# Fitting an antibody to an acidic face of Cdc25

A surface crowded with carboxylates is awkward to bind, because covering a charged group means replacing the water around it. This site on the dual specificity phosphatase Cdc25 from Phytophthora citrophthora posed that problem, with acidic helices lying beside nonpolar side chains and a histidine-bearing loop.

Target sequence: MPTPEELHGVERISVNDLARVLRSDAESPVIVDVRDEDFELEGHIVNAEHVPSGAFNDDAAVDALVAKFGNKLEIIFHCGHSVTRGPACALRFIERAEAAGVKPHVCILDGGFADFAEVRGLPEEL

Starting antibody Fv: VH: QVQLVQSGAEVRKPGASVKVSCKASGDTLSRLIISWVRQAPGQGLEWMGSINLSKGVAAYAQKFQGRVTITADESTSTAYMELSSLRSEDTAIYYCARNKFPGGIYDSWGKGTLVTVSS VL: DIQMTQSPSTLSASIGDRVTITCRASEGIDRLLAWYQQKPGKAPKLLIYKADTLESGAPSRFSGSGSGTDFTLTISSLQPDDFATYYCQQTDTPDTTFGGGTKLEIK

Computed backbone of the complex, before any changes:
């Protein structure tokens, strides 16, 4: 479990800022949704990559994600509320990216899927 | 506000199955998620599983995996919970509840369905 | 899964008393905790969610506090209608879990 100070060091992006990016013609960020069954049960952000949080306990699994996404402009992590598992997974990704000699731009979606789902007109799969 | 109407009490023998219904009415029903929570006599509350009524996608508590099946009929806004291979310790009141989206907070509950398992 | 421990299991109190009930999570759940009231023969009723947000229609004498692992439900001045069993629930994970309950009885 990361310390509170480690969690505070990760940049956050608001739902409104993400909505602006998703509605634009700009290259979309990589969105990593670390929820479990709630990904399908509650719905999710369109095109989100589903990587359940348990996978982040395995260095090799995280290294594979770094290899896949470590050179993208922006990678956004979230869970249901982005207060526990989302931030922890983001820190694991940053840690393994640093070990691999890359420095991706990593953000946490502030408020998680819960806040995203409250904003009307956003691209989600129900 | 959503109202949840459950089917009536059931009596079963060990080894049988039981199917309980939960009909939702009231609000807009898009993204309506119904959860099943049971309570044995004199005991606390235990989540069994949940279903998204429109998608038919269900999630299950590990304890009940393999014995519980949760389904939905979107056209009647009804969720069903079927519990198989019944044992006497399955005697309980079975509640359905609406998830307050998002998360597993339950802001509307059915009145409960008593299921009694006895020889 | 995340275990929820309530204390005390039974509490005797008089009308007008200030009552506190505690709930402890086995791991951090931030503020993702709800409180329910259940009277005999009735379904549970949501009182508080997100640790301290009072549900619409719940009496203002109920309040909640806490974050991380330690949470409390407080009734500022106990009324006859408050004799019931109270349950906490963690909602941080989809496999939601409840505390064992606290039965509040008349002294």
């Amino acid at each position: 479990m990361p310390t509170p100070e480690e969690l505070h060091g990760v940049e956050r992006i608001s739902v409104n800022d993400l909505a602006r990016v998703l509605r634009s013609d700009a290259e979309s960020p990589v969105i990593v949704d670390v929820r479990d069954e709630d990904f399908e049960l509650e719905g999710h952000i369109v095109n989100a990559e589903h990587v359940p949080s348990g996978a982040f306990n395995d260095d090799a699994a995280v290294d594979a994600l770094v290899a896949k996404f470590g050179n993208k402009l922006e990678i956004i992590f979230h869970c249901g509320h982005s207060v526990t598992r989302g931030p922890a997974c983001a820190l694991r990704f940053i840690e393994r990216a640093e070990a691999a000699g890359v420095k991706p731009h990593v953000c946490i979606l502030d408020g998680g899927f819960a806040d995203f789902a409250e904003v009307r007109g956003l691209p989600e799969e129900l | 506000q959503v109202q949840l109407v459950q089917s009536g009490a059931e009596v079963r023998k060990p080894g049988a199955s039981v199917k309980v219904s939960c009909k939702a009415s009231g609000d807009t029903l898009s993204r309506l998620i119904i959860s099943w929570v049971r309570q044995a006599p004199g005991q606390g509350l235990e989540w069994m599983g949940s279903i998204n009524l429109s998608k038919g996608v269900a999630a299950y508590a590990q304890k009940f995996q393999g014995r519980v099946t949760i389904t939905a009929d979107e056209s009647t806004s009804t969720a069903y919970m079927e519990l198989s291979s019944l044992r006497s310790e399955d005697t309980a009141i079975y509640y359905c509840a609406r998830n307050k989206f998002p998360g597993g907070i339950y802001d509307s509950w059915g009145k409960g369905t008593l299921v009694t398992v006895s020889s | 899964d995340i275990q929820m421990t309530q204390s005390p299991s039974t509490l005797s109190a008089s009308i007008g008393d200030r009552v506190t009930i505690t709930c402890r999570a086995s791991e951090g759940i931030d503020r993702l905790l709800a409180w329910y009231q259940q009277k005999p023969g009735k379904a549970p009723k949501l009182l508080i969610y997100k640790a301290d947000t009072l549900e619409s229609g719940a009496p203002s004498r109920f309040s909640g506090s806490g974050s991380g692992t330690d949470f409390t439900l407080t009734i500022s001045s106990l009324q006859p209608d408050d004799f019931a069993t109270y349950y906490c629930q963690q909602t941080d994970t989809p496999d939601t879990t409840f505390g064992g309950g606290t039965k509040l009885e008349i002294k």

All structures and binding effects here were computed, not measured. Numbering runs sequentially along each chain, without an antibody scheme. Binder residues are labelled heavy or light, and unlabelled residues belong to the target.

In the starting model, the heavy chain covered the stretch from Glu37 to Glu42 and reached Phe113, Ala114, Ala117, Glu124 and Leu126. The light chain met Asp38 and the loop carrying His81, Val83 and Thr84. Each trial was compared with the incumbent, the best design up to that point.

## Leu41, Glu42 and the His81 loop

The short version for the first trial, heavy S50F+N52Y, was much worse predicted binding. Both original residues had rested against Leu41, and heavy Asn52 had hydrogen-bonded to its backbone. The variant could not be placed reliably, so its contacts were unknown. Two aromatic rings may have overfilled a space that suited small side chains.

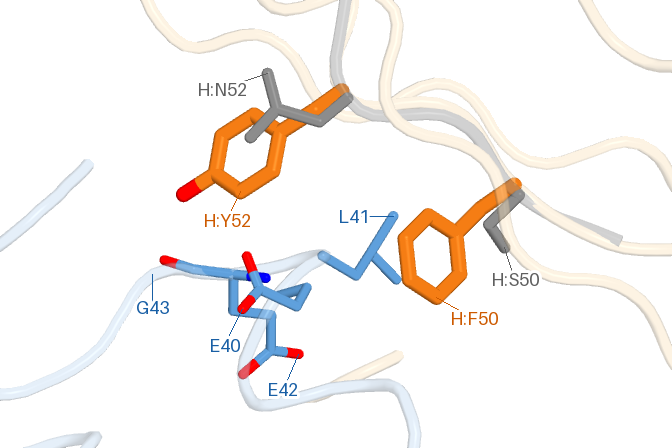
Heavy S50F+N52Y laid onto the earlier design's pose near Leu41 and Glu42, with old side chains gray, new ones orange and target residues blue. Here and below, any dashes link polar atoms that lie close in one sampled model; the discussion ignores those that don't recur across predictions.

The mutant heavy R31H + light L32R was classified as strongly reducing predicted affinity. Heavy Arg31 had formed a salt bridge with Glu124 and a hydrogen bond to the Glu42 backbone, while light Leu32 had lain against His81 and Val83. No trustworthy pose emerged. Removing a useful charge, or adding one beside nonpolar Val83, could have been responsible.

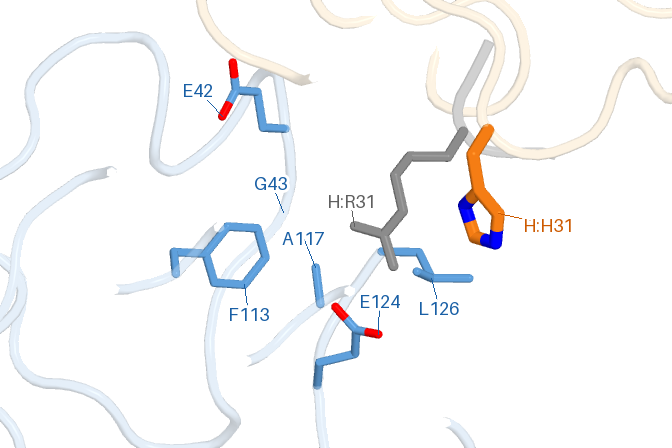
Heavy R31H laid onto the earlier design's pose, near Glu42, Glu124 and Leu126.

Light D92V appeared to improve modelled binding and became the incumbent. The aspartate had touched and hydrogen-bonded to Thr84, whereas valine leaned on Val83. Light Lys50 gained a salt bridge with Glu118 and light Thr91 a backbone hydrogen bond to His81, though heavy Ala59 left Glu37 and light Pro94 left Asp38. Pairing nonpolar side chains while shedding a negative charge plausibly suited this acidic target.

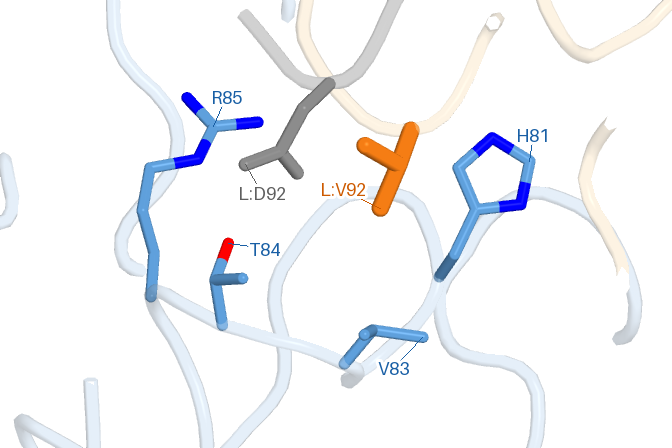
Light D92V beside His81, Val83, Thr84 and Arg85.

## The acidic helices and their borders

The predicted interaction between the target and the heavy K55R variant suffered, so lysine stayed. Arginine reproduced its salt bridge with Glu40, its hydrogen bonds to the Glu40 and Leu126 backbones, and its contact with Leu126. Meanwhile, heavy Arg31 traded its hydrogen bond to the Glu42 backbone for contact with Leu126. The bulkier group may have disturbed its surroundings, but its own contacts did not explain the decline.

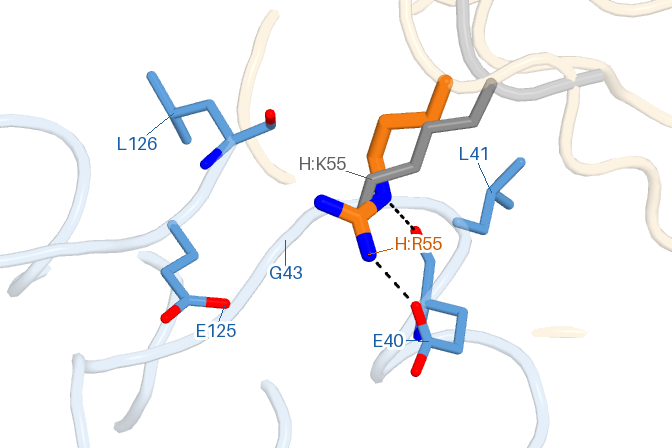
Heavy K55R with Glu40, Glu125 and Leu126.

The binder was next modified through heavy F101L + light V92W, and its predicted affinity fell. Heavy Phe101 had no persistent partner in the incumbent, and leucine reached Glu118. Tryptophan met Val83 as valine had, but light Asp30 lost its contact there. Hydrogen bonds from light Thr91 to His81 and from heavy Lys55 to the Glu40 backbone also vanished. Crowding by the indole was one possible cause, and neither replacement was kept.

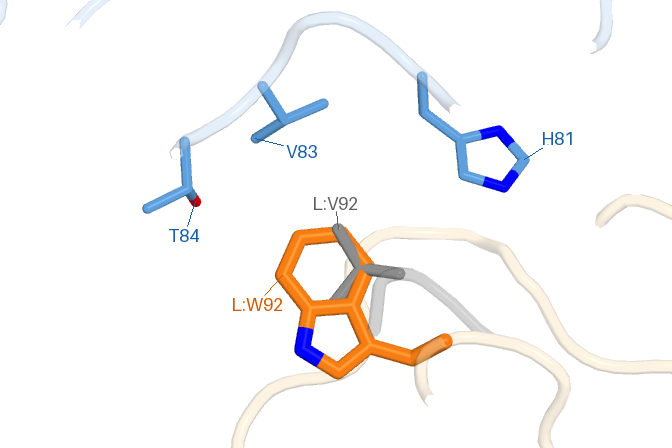
Light V92W beside His81, Val83 and Thr84.

Variant heavy I51N + light P94Q was annotated as lowering predicted affinity and was discarded. Light Pro94 had been resting on Arg85, whereas glutamine hydrogen-bonded to Glu37 and the Asp38 backbone. Heavy position 51 only grazed Leu41 in either form, although contact with Leu41 passed from heavy Ser50 to heavy Val57. The new hydrogen bonds perhaps could not repay the loss of proline's rigidity or isoleucine's nonpolar bulk.

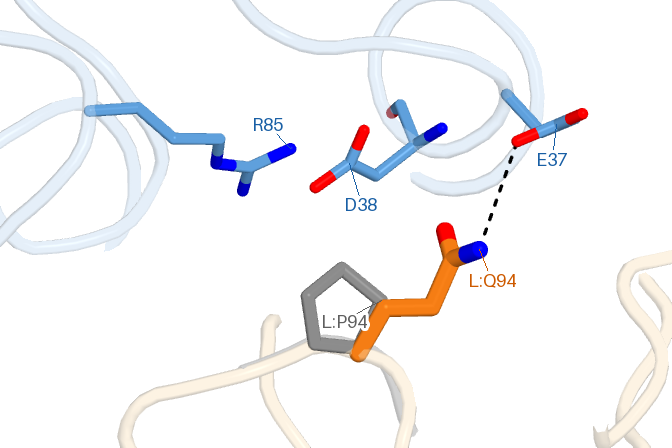
Light P94Q with Glu37, Asp38 and Arg85.

## His81 and the target's two ends

For light E27D+T91Y, the short version was better predicted binding, and the pair entered the incumbent. Light position 27 only brushed Met1 before and after. Tyrosine lay against His81, replacing threonine's backbone hydrogen bond, and heavy Gly103 gained a backbone hydrogen bond to that histidine. Light Leu32 met Val83 and heavy Val57 met Leu41, while heavy Pro102 left Ala114. Contact between the rings was an attractive explanation, though this trial did not isolate it.

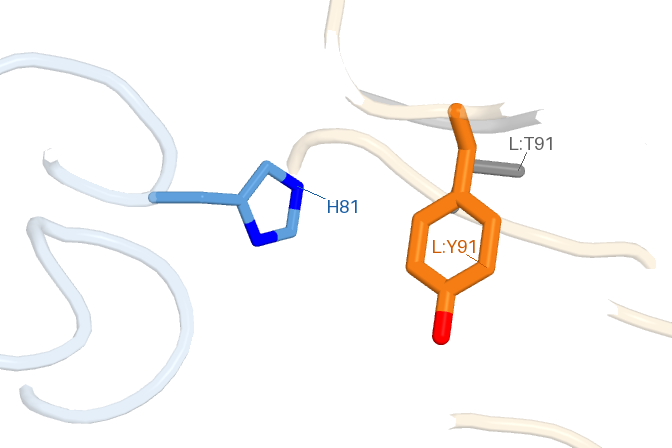
Light T91Y next to His81.

The mutant heavy R31N + light V92L was classified as reducing expected affinity and was dropped. Asparagine kept the hydrogen bond to the Glu42 backbone and touched Leu126, but the Glu124 salt bridge was gone. Leucine still met Val83, yet light Leu32 lost that contact and heavy Gly103 lost its bond to His81. Either the missing charge or the larger branch might have been costly.

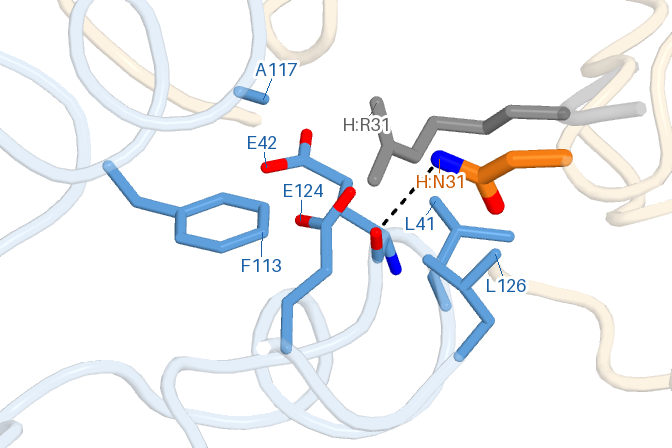
Heavy R31N among Glu42, Glu124 and Leu126.

Heavy G103T + light L32V appeared to improve computed binding, and both were carried forward. Threonine gave up glycine's backbone hydrogen bonds to Glu42 and His81 and only skimmed His81 and Ala114. Valine kept the contact with His81 but not Val83. Among other shifts, heavy Phe101 settled onto Glu42 and Ala117, heavy Pro102 left Glu42, and heavy Arg31 exchanged its Glu42 backbone bond for contact with Leu126. With so much lost, the contacts did not readily explain the gain.

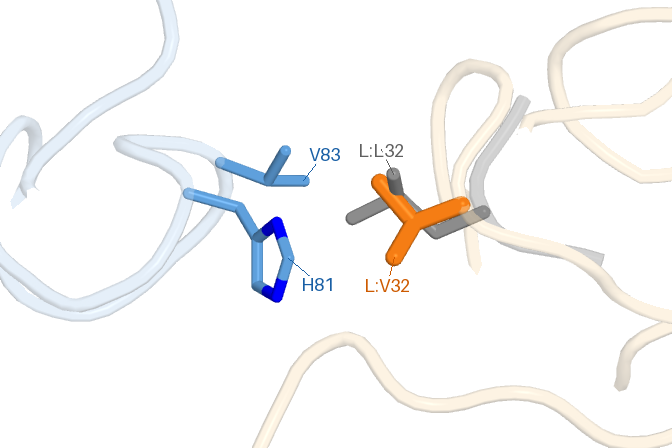
Light L32V beside His81 and Val83.

The predicted interaction with the light R31K+L33V variant was essentially unaffected, and the incumbent stood. Neither position engaged the target consistently before or after. Both replacements preserved the character of the side chain, which probably made them easy to tolerate.

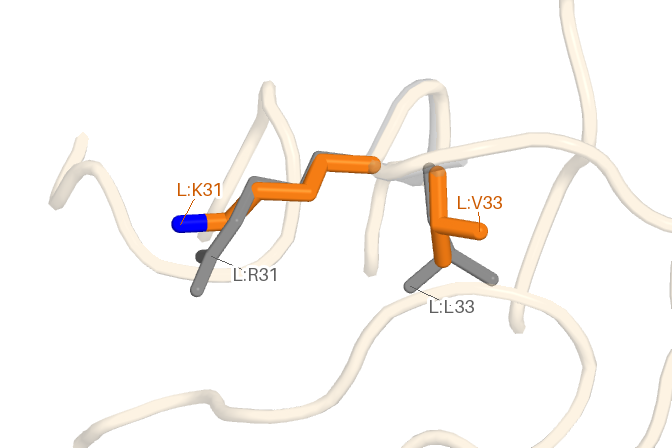
Light R31K+L33V, with no target residue close enough to be drawn.

## The heavy loops around Glu40, Leu41 and Glu42

Through heavy F101V+P102F, predicted affinity fell, and the incumbent was retained. Heavy Phe101 had contacted Glu42 and Ala117, while heavy Pro102 had fitted against Phe113, Ala114 and Ala117. The new phenylalanine took over Glu42 and Ala117, and valine touched Glu118. Moving the ring along by one position thus sacrificed proline's contacts with Phe113 and Ala114, and possibly its hold on the loop's shape.

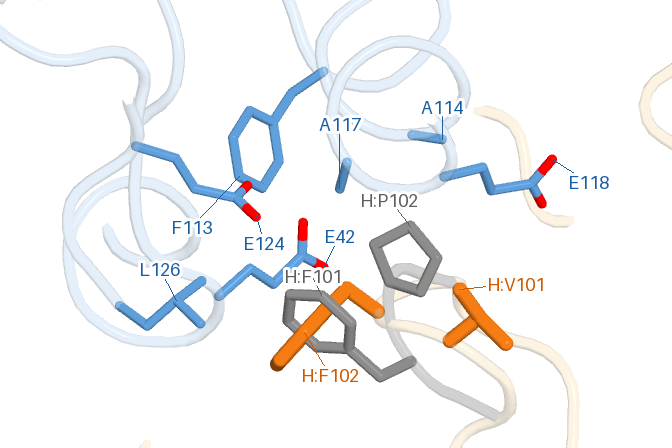
Heavy F101V+P102F with Glu42, Phe113, Ala114, Ala117 and Glu118.

Variant heavy K55H+A58Y was annotated as affinity-lowering in the prediction and was set aside. Histidine retained the hydrogen bond to the Glu40 backbone but lost the salt bridge and the hold on Leu126, as might be expected of a shorter, mostly neutral side chain. Tyrosine made only glancing contact with Glu37 and Leu41, where alanine had made nothing lasting. Heavy Ser50 and heavy Asn52 also stopped pressing against Leu41, so either replacement could have contributed.

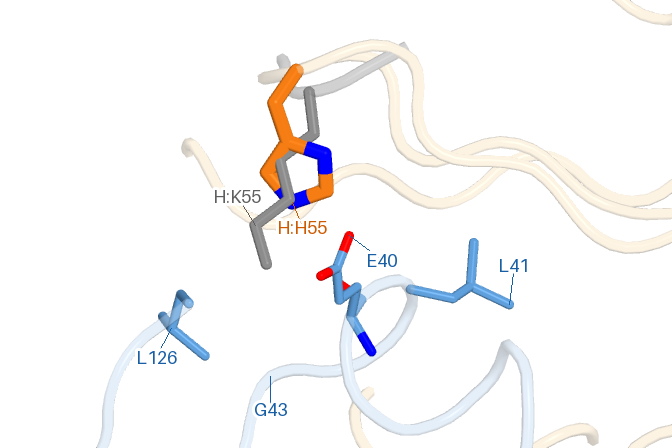
Heavy K55H near Glu40, Leu41 and Leu126.

In short, heavy I51D was predicted to bind worse, and isoleucine stayed. Both residues scarcely reached Leu41, so target contacts offered no explanation. Together with the earlier asparagine variant, this suggested that a nonpolar side chain here supported the antibody's own loop.

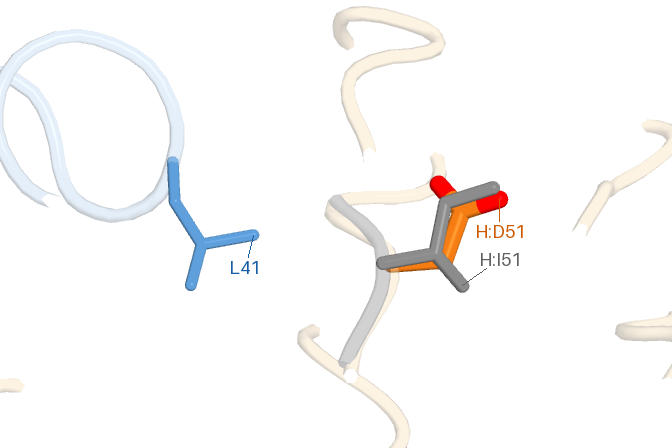
Heavy I51D and Leu41.

## Across the site, from His81 to Glu37

The mutant light Y91G was classified as sharply reducing predicted affinity and was rejected. In this incumbent, tyrosine both lay against His81 and hydrogen-bonded to it through the backbone. Glycine hardly reached the histidine, and heavy Phe101 lost contact with Glu42. Removing the ring probably left a gap, and glycine may also have loosened the loop.

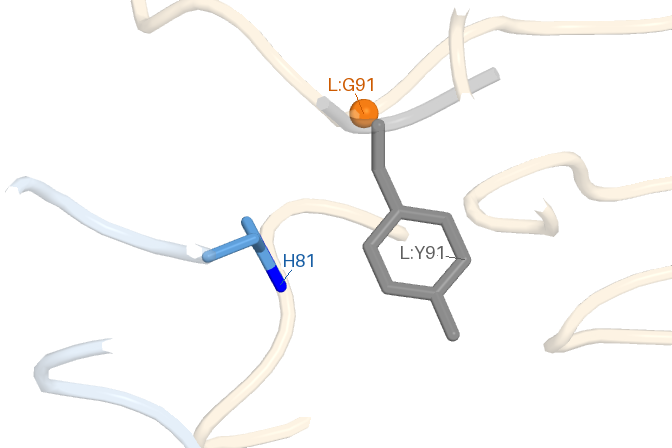
Light Y91G next to His81.

Heavy A59M+F101Y appeared to improve predicted binding and became the incumbent. Alanine had touched only Glu37, whereas the long, flexible methionine spanned Glu37, Asp38 and Leu41. Phenylalanine had rested on Glu42 and Ala117; tyrosine kept Ala117, reached Leu126 and hydrogen-bonded to the Glu42 backbone. Heavy Pro102 also regained Glu42, and heavy Thr103 settled against Ala114. Both the wider coverage and the added hydroxyl could have helped.

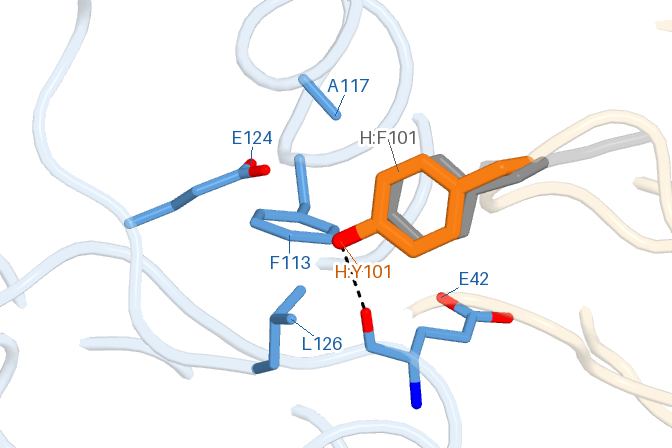
Heavy F101Y among Glu42, Phe113, Ala117 and Leu126.

The modelled interaction with the light Y91L variant suffered greatly, so tyrosine remained. Leucine preserved the backbone hydrogen bond to His81 but no longer nestled against it. Farther away, heavy Tyr101 lost its Glu42 backbone bond and touched Phe113, heavy Pro102 traded Glu42 for Glu118, and heavy Ser50 left Leu41. Since glycine had also fared badly, the aromatic side chain seemed to supply something that a backbone bond and aliphatic bulk could not.

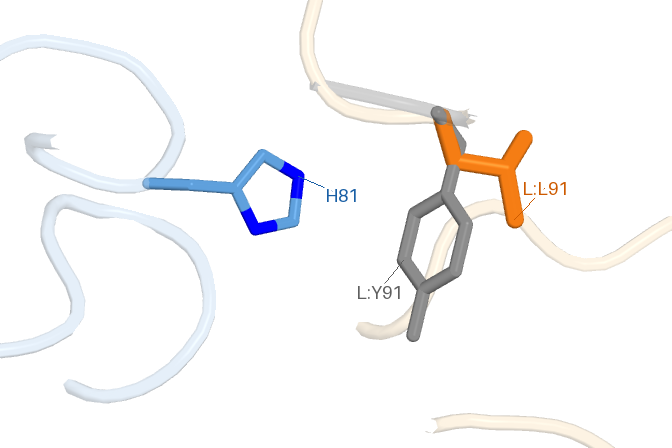
Light Y91L next to His81.

## The whole interface

The best design combined heavy A59M+F101Y+G103T with light E27D+L32V+T91Y+D92V. It was predicted to bind far better than the starting antibody, and its interface was modelled with confidence.

Final sequence: VH: QVQLVQSGAEVRKPGASVKVSCKASGDTLSRLIISWVRQAPGQGLEWMGSINLSKGVAMYAQKFQGRVTITADESTSTAYMELSSLRSEDTAIYYCARNKYPTGIYDSWGKGTLVTVSS VL: DIQMTQSPSTLSASIGDRVTITCRASDGIDRVLAWYQQKPGKAPKLLIYKADTLESGAPSRFSGSGSGTDFTLTISSLQPDDFATYYCQQYVTPDTTFGGGTKLEIK

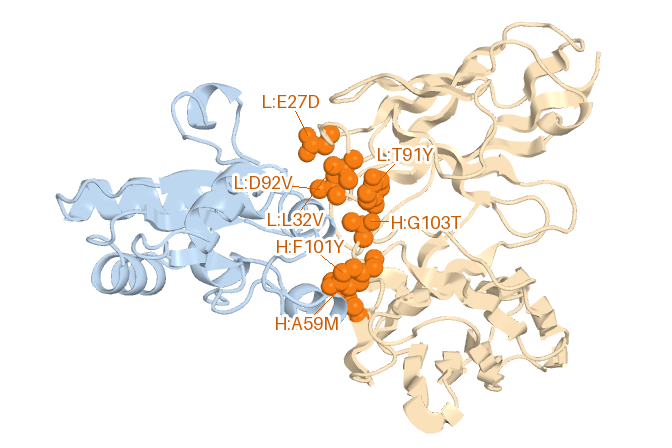
The final complex, with the target pale blue, the binder pale orange and side chains that differ from the start as orange spheres.

On the light chain, the predictions favored tyrosine at position 91 against His81 and a compact, nonpolar valine at 92 against Val83, both supported by single replacements. Around the acidic patches, they favored positive partners: heavy Lys55 for Glu40, heavy Arg31 for Glu124 and, although it was never varied, light Lys50 for Asp115 and Glu118.

Near Leu41, the preferred arrangement kept small residues at heavy 50 and 52, isoleucine at heavy 51 and a longer methionine at heavy 59. Heavy Tyr101 and heavy Pro102 bridged Glu42 and the helix carrying Ala117. Apart from the isoleucine, these choices were tested only in pairs, as were heavy Thr103, light Asp27 and light Val32, so their individual worth remained uncertain.

The predictions argued against removing the ring at light 91, putting polar residues at heavy 51, and exchanging heavy Lys55 even for arginine. With less certainty about the cause, they also disfavored aromatic rings at both heavy 50 and 52, larger residues at light 92, arginine at light 32, and giving up heavy Arg31 or heavy Pro102.